The target is a bacterial type II toxin-antitoxin system toxin of the RelE/ParE family.

Target sequence: MKLEISDIAKENLKKFNKKDYTKIKEKLIYLCDNYEIIKDSKNITSLVNFSNFYRYRISSDIRAVFQIKDDKITILILKIGHRKDIYK

Starting binder sequence: SRVRAEKIRIKSRLLDYLEVIADRGLTSIGRRILAAVEEDDLGRLRRRYRSLRRELRRAVAEQEAAAQ

Predicted structure:
Amino acid sequence: MKLEISDIAKENLKKFNKKDYTKIKEKLIYLCDNYEIIKDSKNITSLVNFSNFYRYRISSDIRAVFQIKDDKITILILKIGHRKDIYK
Amino acid sequence: SRVRAEKIRIKSRLLDYLEVIADRGLTSIGRRILAAVEEDDLGRLRRRYRSLRRELRRAVAEQEAAAQ
């Protein structure tokens, strides 16, 4: 599949140190190269009631939200970050 | 620019809400968040953000009250 990084995710990436940035890049490439194999794995969770939106666990603390675009061959990374409790 | 950076910051916060909303089944708020992320005008984006944040807090409080 093709990988696209949104402007939001590009800005998110600037905030990670070099080690985490390298790991994130490797995991995103792995996601695109292996999507059909790993789509049902425990590291990918669909966002319930939002078809084509998913959460991908990169590490214990880092995750990405991604969309599969309408062409069905493009993974668009929407955001990359840490788990947050933001409604308080 | 400062405008572009502010829009990105707000949209990133909206996408953080999307994960919470999905975990809680708040589908109508989630659809409005996805629409708000497409907003290009900073003023309209700020207004949508404030409204959606208020509604999310209200919906979560109602769920918490019902669970008691």
């Amino acid at each position: 599949m093709k990988l696209e990084i949104s402007d939001i995710a590009k800005e998110n990436l600037k905030k990670f140190n070099k080690k985490d940035y390298t790991k994130i890049k490797e995991k995103l490439i792995y996601l695109c190269d292996n999507y059909e194999i790993i789509k049902d794995s425990k590291n990918i969770t669909s966002l319930v009631n939002f078809s084509n939106f998913y959460r991908y666990r990169i590490s214990s603390d880092i995750r990405a939200v991604f969309q599969i675009k309408d062409d069905k061959i493009t993974i668009l990374i929407l955001k990359i970050g840490h788990r947050k409790d933001i409604y308080k | 620019s400062r405008v572009r950076a502010e829009k990105i910051r707000i949209k990133s916060r909206l996408l953080d809400y999307l994960e919470v909303i999905a975990d809680r089944g708040l589908t109508s708020i989630g659809r409005r968040i996805l629409a708000a992320v497409e907003e290009d005008d900073l003023g309209r984006l700020r207004r949508r953000y404030r409204s959606l944040r208020r509604e999310l807090r209200r919906a979560v409080a109602e769920q918490e009250a019902a669970a008691q």

Every structure and binding effect described here is predicted by computer rather than measured.

## Trial 1: L18F

Imagine a binder that differs from the starting design only by L18F. How would its affinity compare? It is predicted to be higher. Leu18, in the binder's first helix, rests against the target's Leu47 and Phe50. Phenylalanine keeps both partners and also reaches Phe53, so the larger ring probably fills this hydrophobic patch more completely. This variant becomes the running best.

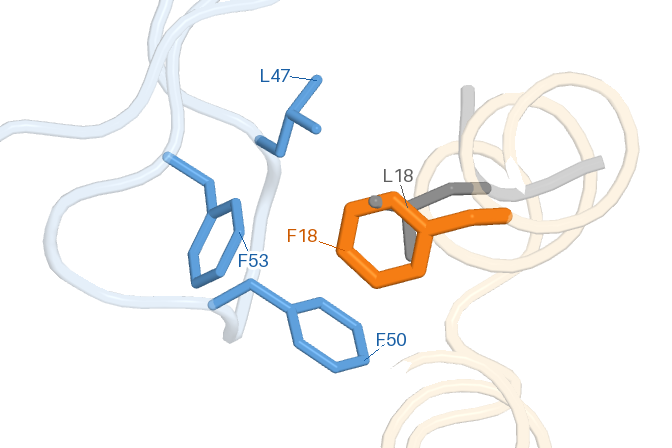
L18F beside target Leu47, Phe50 and Phe53, with the old side chain in gray, the new one in orange and the target's residues in blue. These views use one predicted model apiece and draw its polar contacts as dashes; some don't hold up in repeat predictions, and the text doesn't count them.

## Trial 2: L15D/L34V

Judge the L15D/L34V variant: does binding drop? Yes, predicted binding drops sharply. In the running best, Leu15 of the first helix touches target Ile8, Leu78 and Lys79, while Leu34 of the second meets target Phe50 and Phe53. The variant cannot be placed reliably on the target. Lost hydrophobic packing is a plausible cause, but this trial cannot divide the blame. Neither replacement is kept.

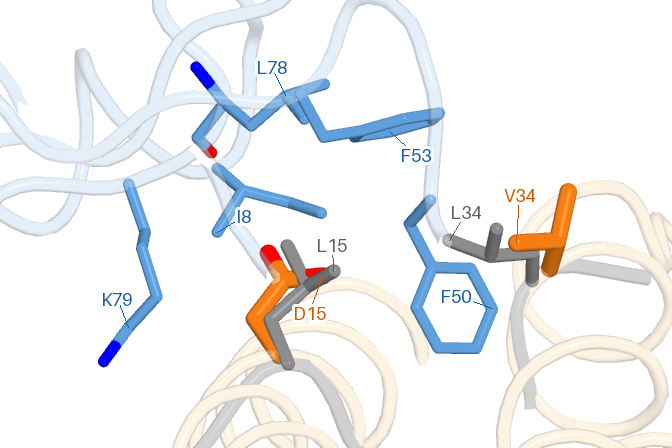
L15D/L34V laid onto the earlier design's pose, with target Ile8, Phe50, Phe53, Leu78 and Lys79.

## Trial 3: T27P

Is binding better after T27P, or not? Not better; the prediction is about the same. Thr27, in the binder's second helix, touches target Phe50. Proline adds a contact with target Asn49, while binder Glu19 loses a salt bridge to target Arg63. These changes may offset each other, and Thr27 stays.

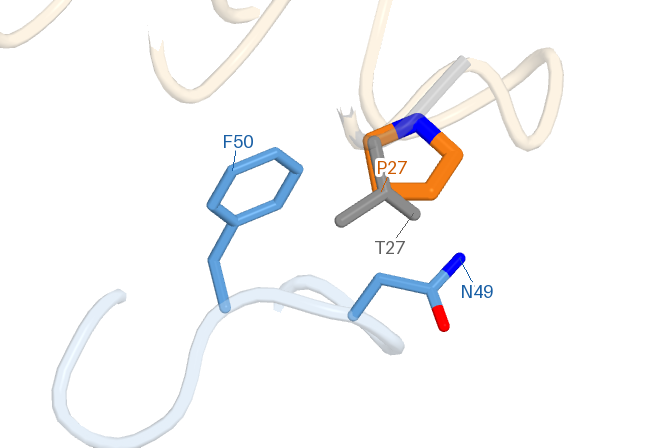
T27P beside target Asn49 and Phe50.

## Trial 4: D40P

Is binding gained or reduced with D40P? Neither; computed binding is essentially unchanged. Position 40 lies in a binder loop, where neither aspartate nor proline makes lasting contact with the target, which probably explains the indifference. The running best stands.

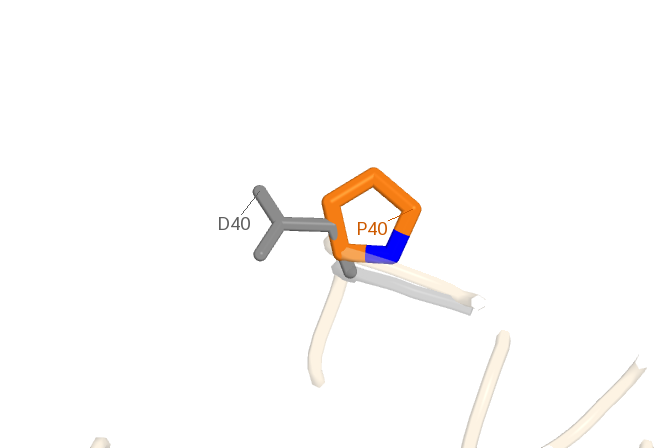
D40P, with no target residue near enough to be drawn.

## Trial 5: A5L/T27V

Does A5L/T27V improve binding? Yes, according to the prediction. In the binder's first helix, Ala5 has no stable partner, whereas leucine reaches target Glu11. Valine at 27 trades threonine's contact with target Phe50 for one with Asn49. Elsewhere, binder Asp16 settles against target Lys84, and target Ile86 gains a contact from binder Leu56 and a backbone hydrogen bond from binder Arg57. The broader interface may explain the gain, though neither replacement can be credited alone. Both enter the running best.

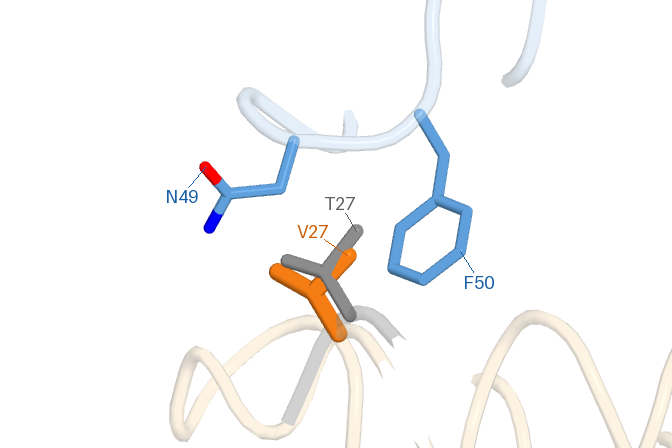
T27V beside target Asn49 and Phe50.

## Trial 6: I21A

Suppose the running best changes only by I21A. How would its affinity compare? The modelled affinity is higher. Ile21, in the first helix, leans on target Phe50, and alanine gives up that contact. Binder Glu19 also stops packing against target Arg55, as does binder Ala22 against target Leu47. These losses do not explain the improvement. Ala21 is carried forward.

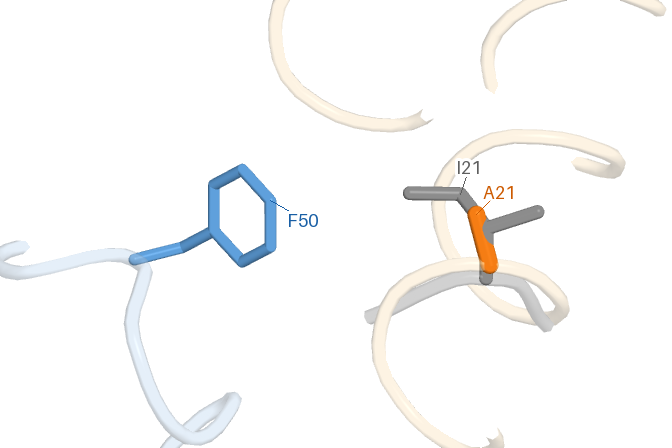
I21A beside target Phe50.

## Trial 7: R57Y

Consider R57Y: does binding drop? No, it is predicted to hold steady. Arg57, in the binder's third helix, touches target Ile86 and hydrogen-bonds to its backbone, and tyrosine does both too. Binder Glu19 gains a salt bridge to target Arg63 and binder Ala22 regains target Leu47, without evident benefit. Arg57 stays.

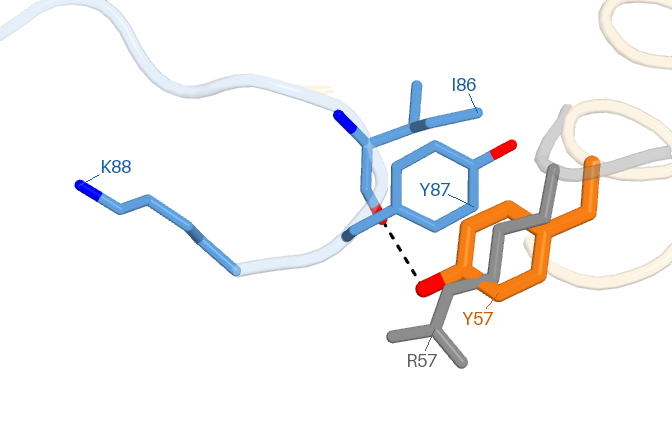
R57Y beside target Ile86, Tyr87 and Lys88.

## Trial 8: E19D

Is binding better after E19D, or not? Not better; it is computed to be much the same. Glu19, in the binder's first helix, forms salt bridges with target Arg55 and Lys79 and touches Val65. The shorter aspartate lies against Lys79 instead of Val65 but keeps both bridges, suggesting that charge matters more here than length. The running best retains Glu19.

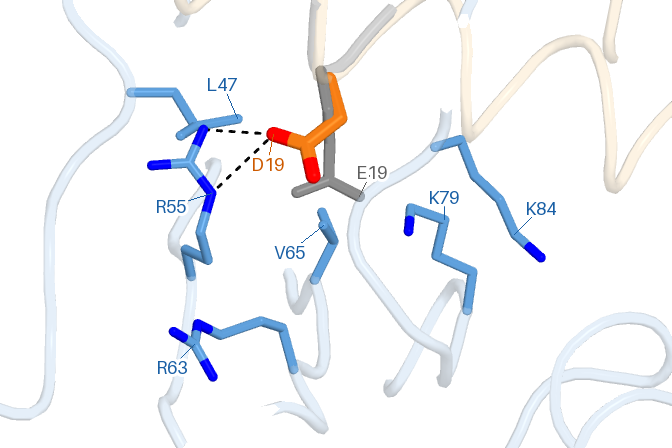
E19D among target residues including Arg55, Arg63, Val65 and Lys79.

## Trial 9: L5R

Is binding gained or reduced with L5R? Neither; the prediction hardly moves. Binder Leu5 touches target Glu11, while arginine finds no lasting partner, despite carrying the opposite charge to that glutamate. Binder Glu19 adds contacts with target Arg55 and Arg63, and binder Ala22 with target Leu47. Either these compensate or the leucine contact matters little. Leu5 stays.

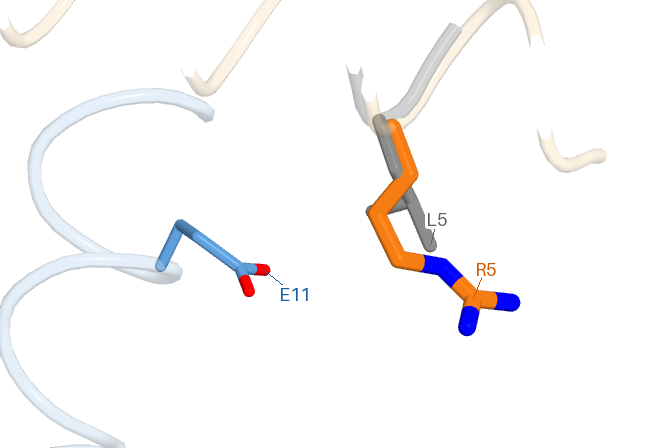
L5R beside target Glu11.

## Trial 10: E19R

Does E19R improve binding? No, it makes predicted binding far worse. Binder Glu19's salt bridges to target Arg55 and Lys79 disappear, and the new arginine presses its positive charge close to Arg55. Since aspartate is tolerated here, the likely cause is attraction turning into repulsion. The replacement is discarded.

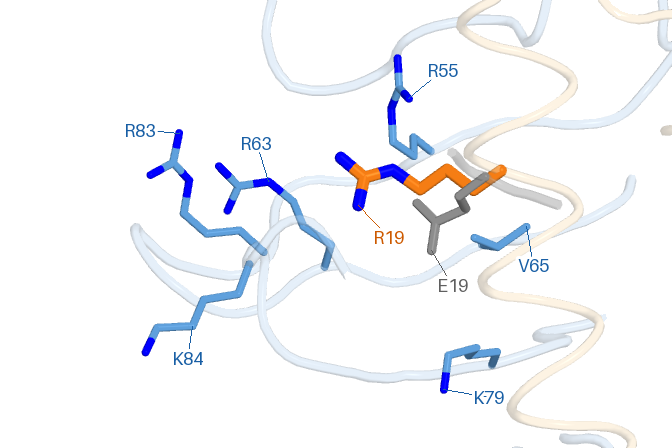
E19R among target residues including Arg55, Arg63, Val65 and Lys79.

## Trial 11: R57G

Picture the running best with just R57G. How would its affinity compare? It is expected to be comparable. Binder Arg57's packing and hydrogen bond with target Ile86 go, and glycine makes a backbone hydrogen bond with target Tyr87. With tyrosine and glycine both tolerated, this side chain appears dispensable. The running best is unchanged.

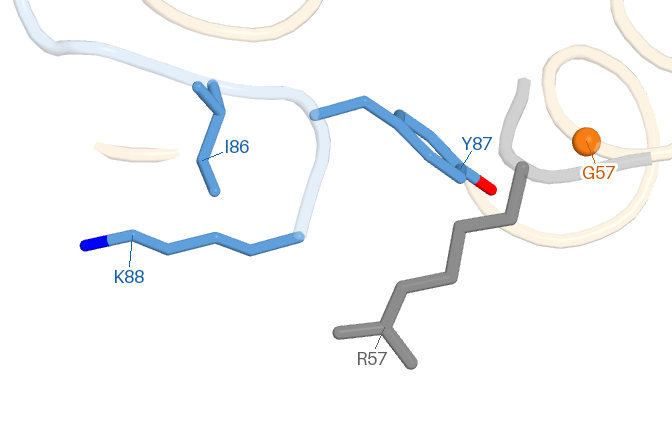
R57G beside target Ile86, Tyr87 and Lys88.

## Trial 12: F18M

Judge the F18M variant: does binding drop? No, modelled binding holds steady. Like binder Phe18, methionine reaches target Leu47, Phe50 and Phe53, so a flexible hydrophobic chain seems able to stand in for the ring. Among other shifts, binder Leu34 loses target Phe50, while binder Arg31 gains a hydrogen bond to the backbone of target Asn49. Phe18 stays.

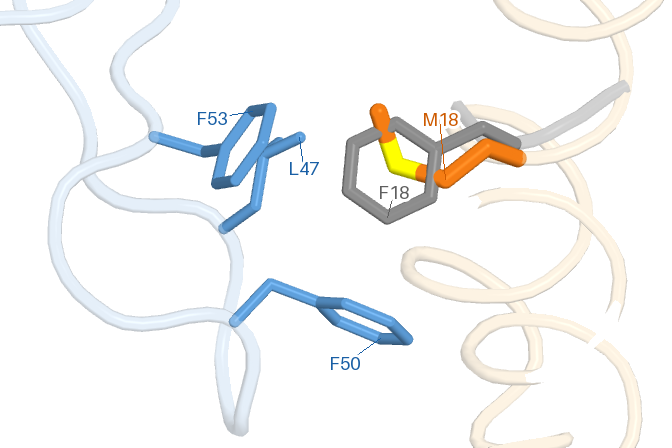
F18M beside target Leu47, Phe50 and Phe53.

## Trial 13: F18E

Is binding better after F18E, or not? It is not; the prediction is far worse. Binder Phe18 covers target Leu47, Phe50 and Phe53, but the glutamate variant has no dependable bound arrangement from which to read contacts. Leucine, phenylalanine and methionine all fit here, so the likely trouble is burying a charge against a nonpolar surface. The running best keeps Phe18.

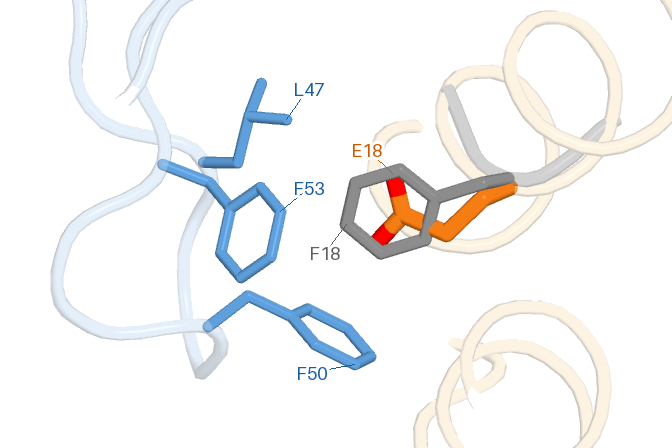
F18E laid onto the earlier design's pose, with target Leu47, Phe50 and Phe53.

## Trial 14: V27A/V60I

Is binding gained or reduced with V27A/V60I? Neither; it is predicted to stay about level. Alanine at binder position 27 touches target Asn49, as valine does. In the third helix, Val60 touches target Ile86, but isoleucine does not hold that contact. Neither valine looks essential, although opposing effects could be hidden in the pair. Neither replacement is adopted.

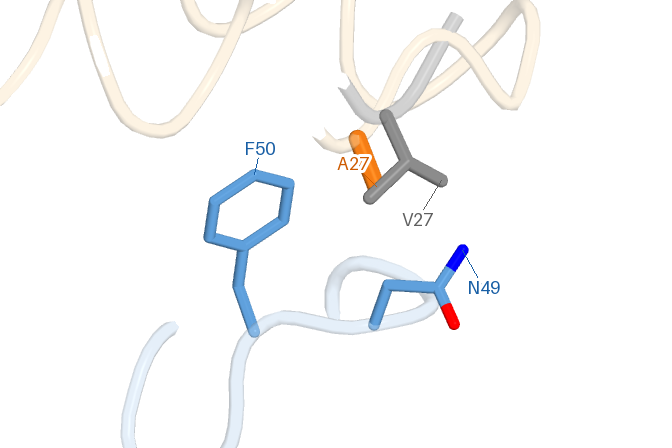
V27A beside target Asn49 and Phe50.

## Trial 15: D23W

Does D23W improve binding? No, it makes computed binding worse. Asp23, in the binder's first helix, forms a salt bridge with target Arg55. Tryptophan gives this up and lies against target Tyr87. That contact, even with a new bridge from binder Arg4 to target Glu11, apparently cannot repay the lost charge pair. Asp23 stays.

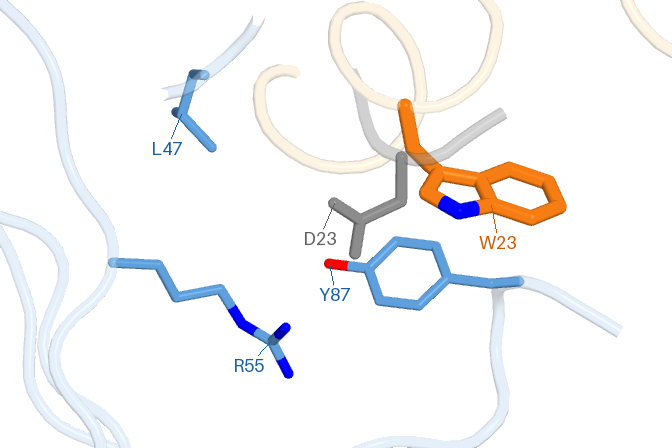
D23W beside target Leu47, Arg55 and Tyr87.

## Trial 16: L15D

Imagine the running best with L15D alone. How would its affinity compare? It is predicted to be much lower. Binder Leu15 nestles among target Ile8, Leu78 and Lys79, whereas aspartate holds only Lys79, through packing and a backbone hydrogen bond. Binder Ser12 also loses its hydrogen bond to target Asn12, and new contacts from binder Glu19 and Ala22 bring no rescue. Losing the nonpolar contacts probably does the damage, and L15D could by itself account for trial 2. Leu15 stays.

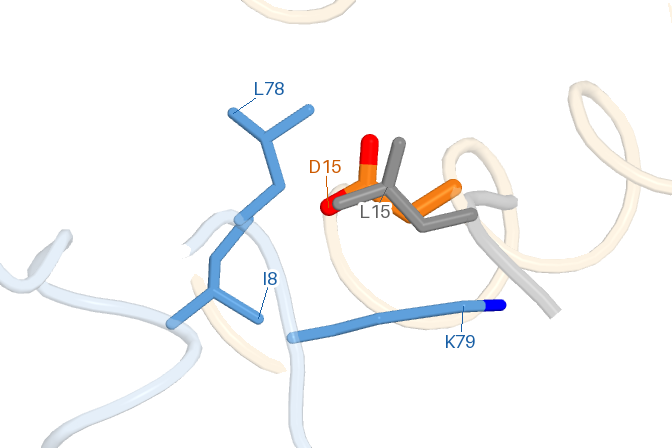
L15D beside target Ile8, Leu78 and Lys79.

## Trial 17: L15N

Now judge L15N: does binding drop? Yes, predicted binding drops steeply. Asparagine hydrogen-bonds to the backbone of target Leu78 but loses leucine's packing against target Ile8, Leu78 and Lys79. Because a neutral polar residue fails as aspartate does, the common problem appears to be the missing hydrophobic side chain, more than charge. The replacement is not kept.

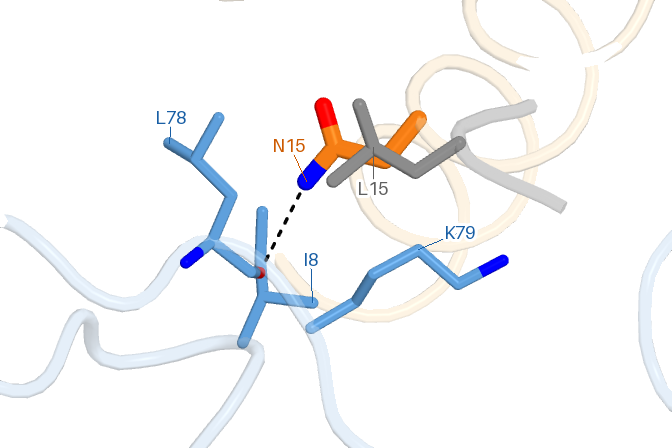
L15N beside target Ile8, Leu78 and Lys79.

## What the target wants

The overall best design carries A5L/L18F/I21A/T27V. It is predicted to bind far better than the starting design, and its interface is modelled with confidence.

Final binder sequence: SRVRLEKIRIKSRLLDYFEVAADRGLVSIGRRILAAVEEDDLGRLRRRYRSLRRELRRAVAEQEAAAQ

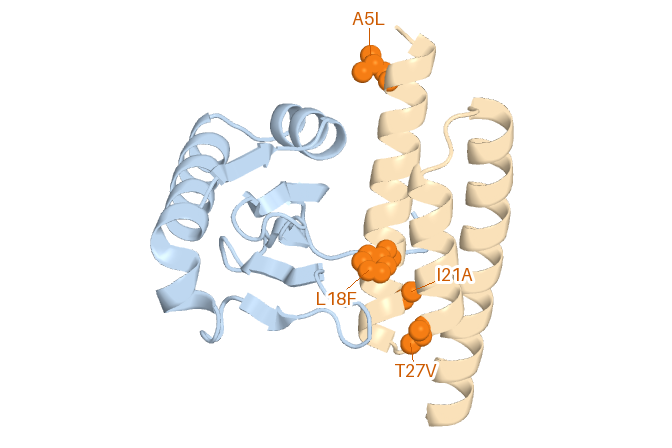
The whole final complex, with the target in pale blue, the binder in pale orange and the side chains that differ from the start as orange spheres.

The predictions favor an interface carried mainly by the binder's first helix, with hydrophobic anchors at positions 15 and 18. Leucine suits 15, against target Ile8, Leu78 and Lys79. Phenylalanine or methionine suits 18, spanning target Leu47, Phe50 and Phe53. Beside these anchors, the predictions favor acids facing the target's basic residues: glutamate or aspartate at binder position 19 for Arg55 and Lys79, and aspartate at 23 for Arg55.

At binder position 21, alanine is preferred to isoleucine even though it touches less. Leu5 and Val27 help when introduced together, yet neither seems specifically required, and positions 40 and 57 tolerate the replacements tried. The predictions argue against polar or acidic side chains at the hydrophobic anchors, a positive charge at 19, and trading the salt bridge at 23 for aromatic bulk.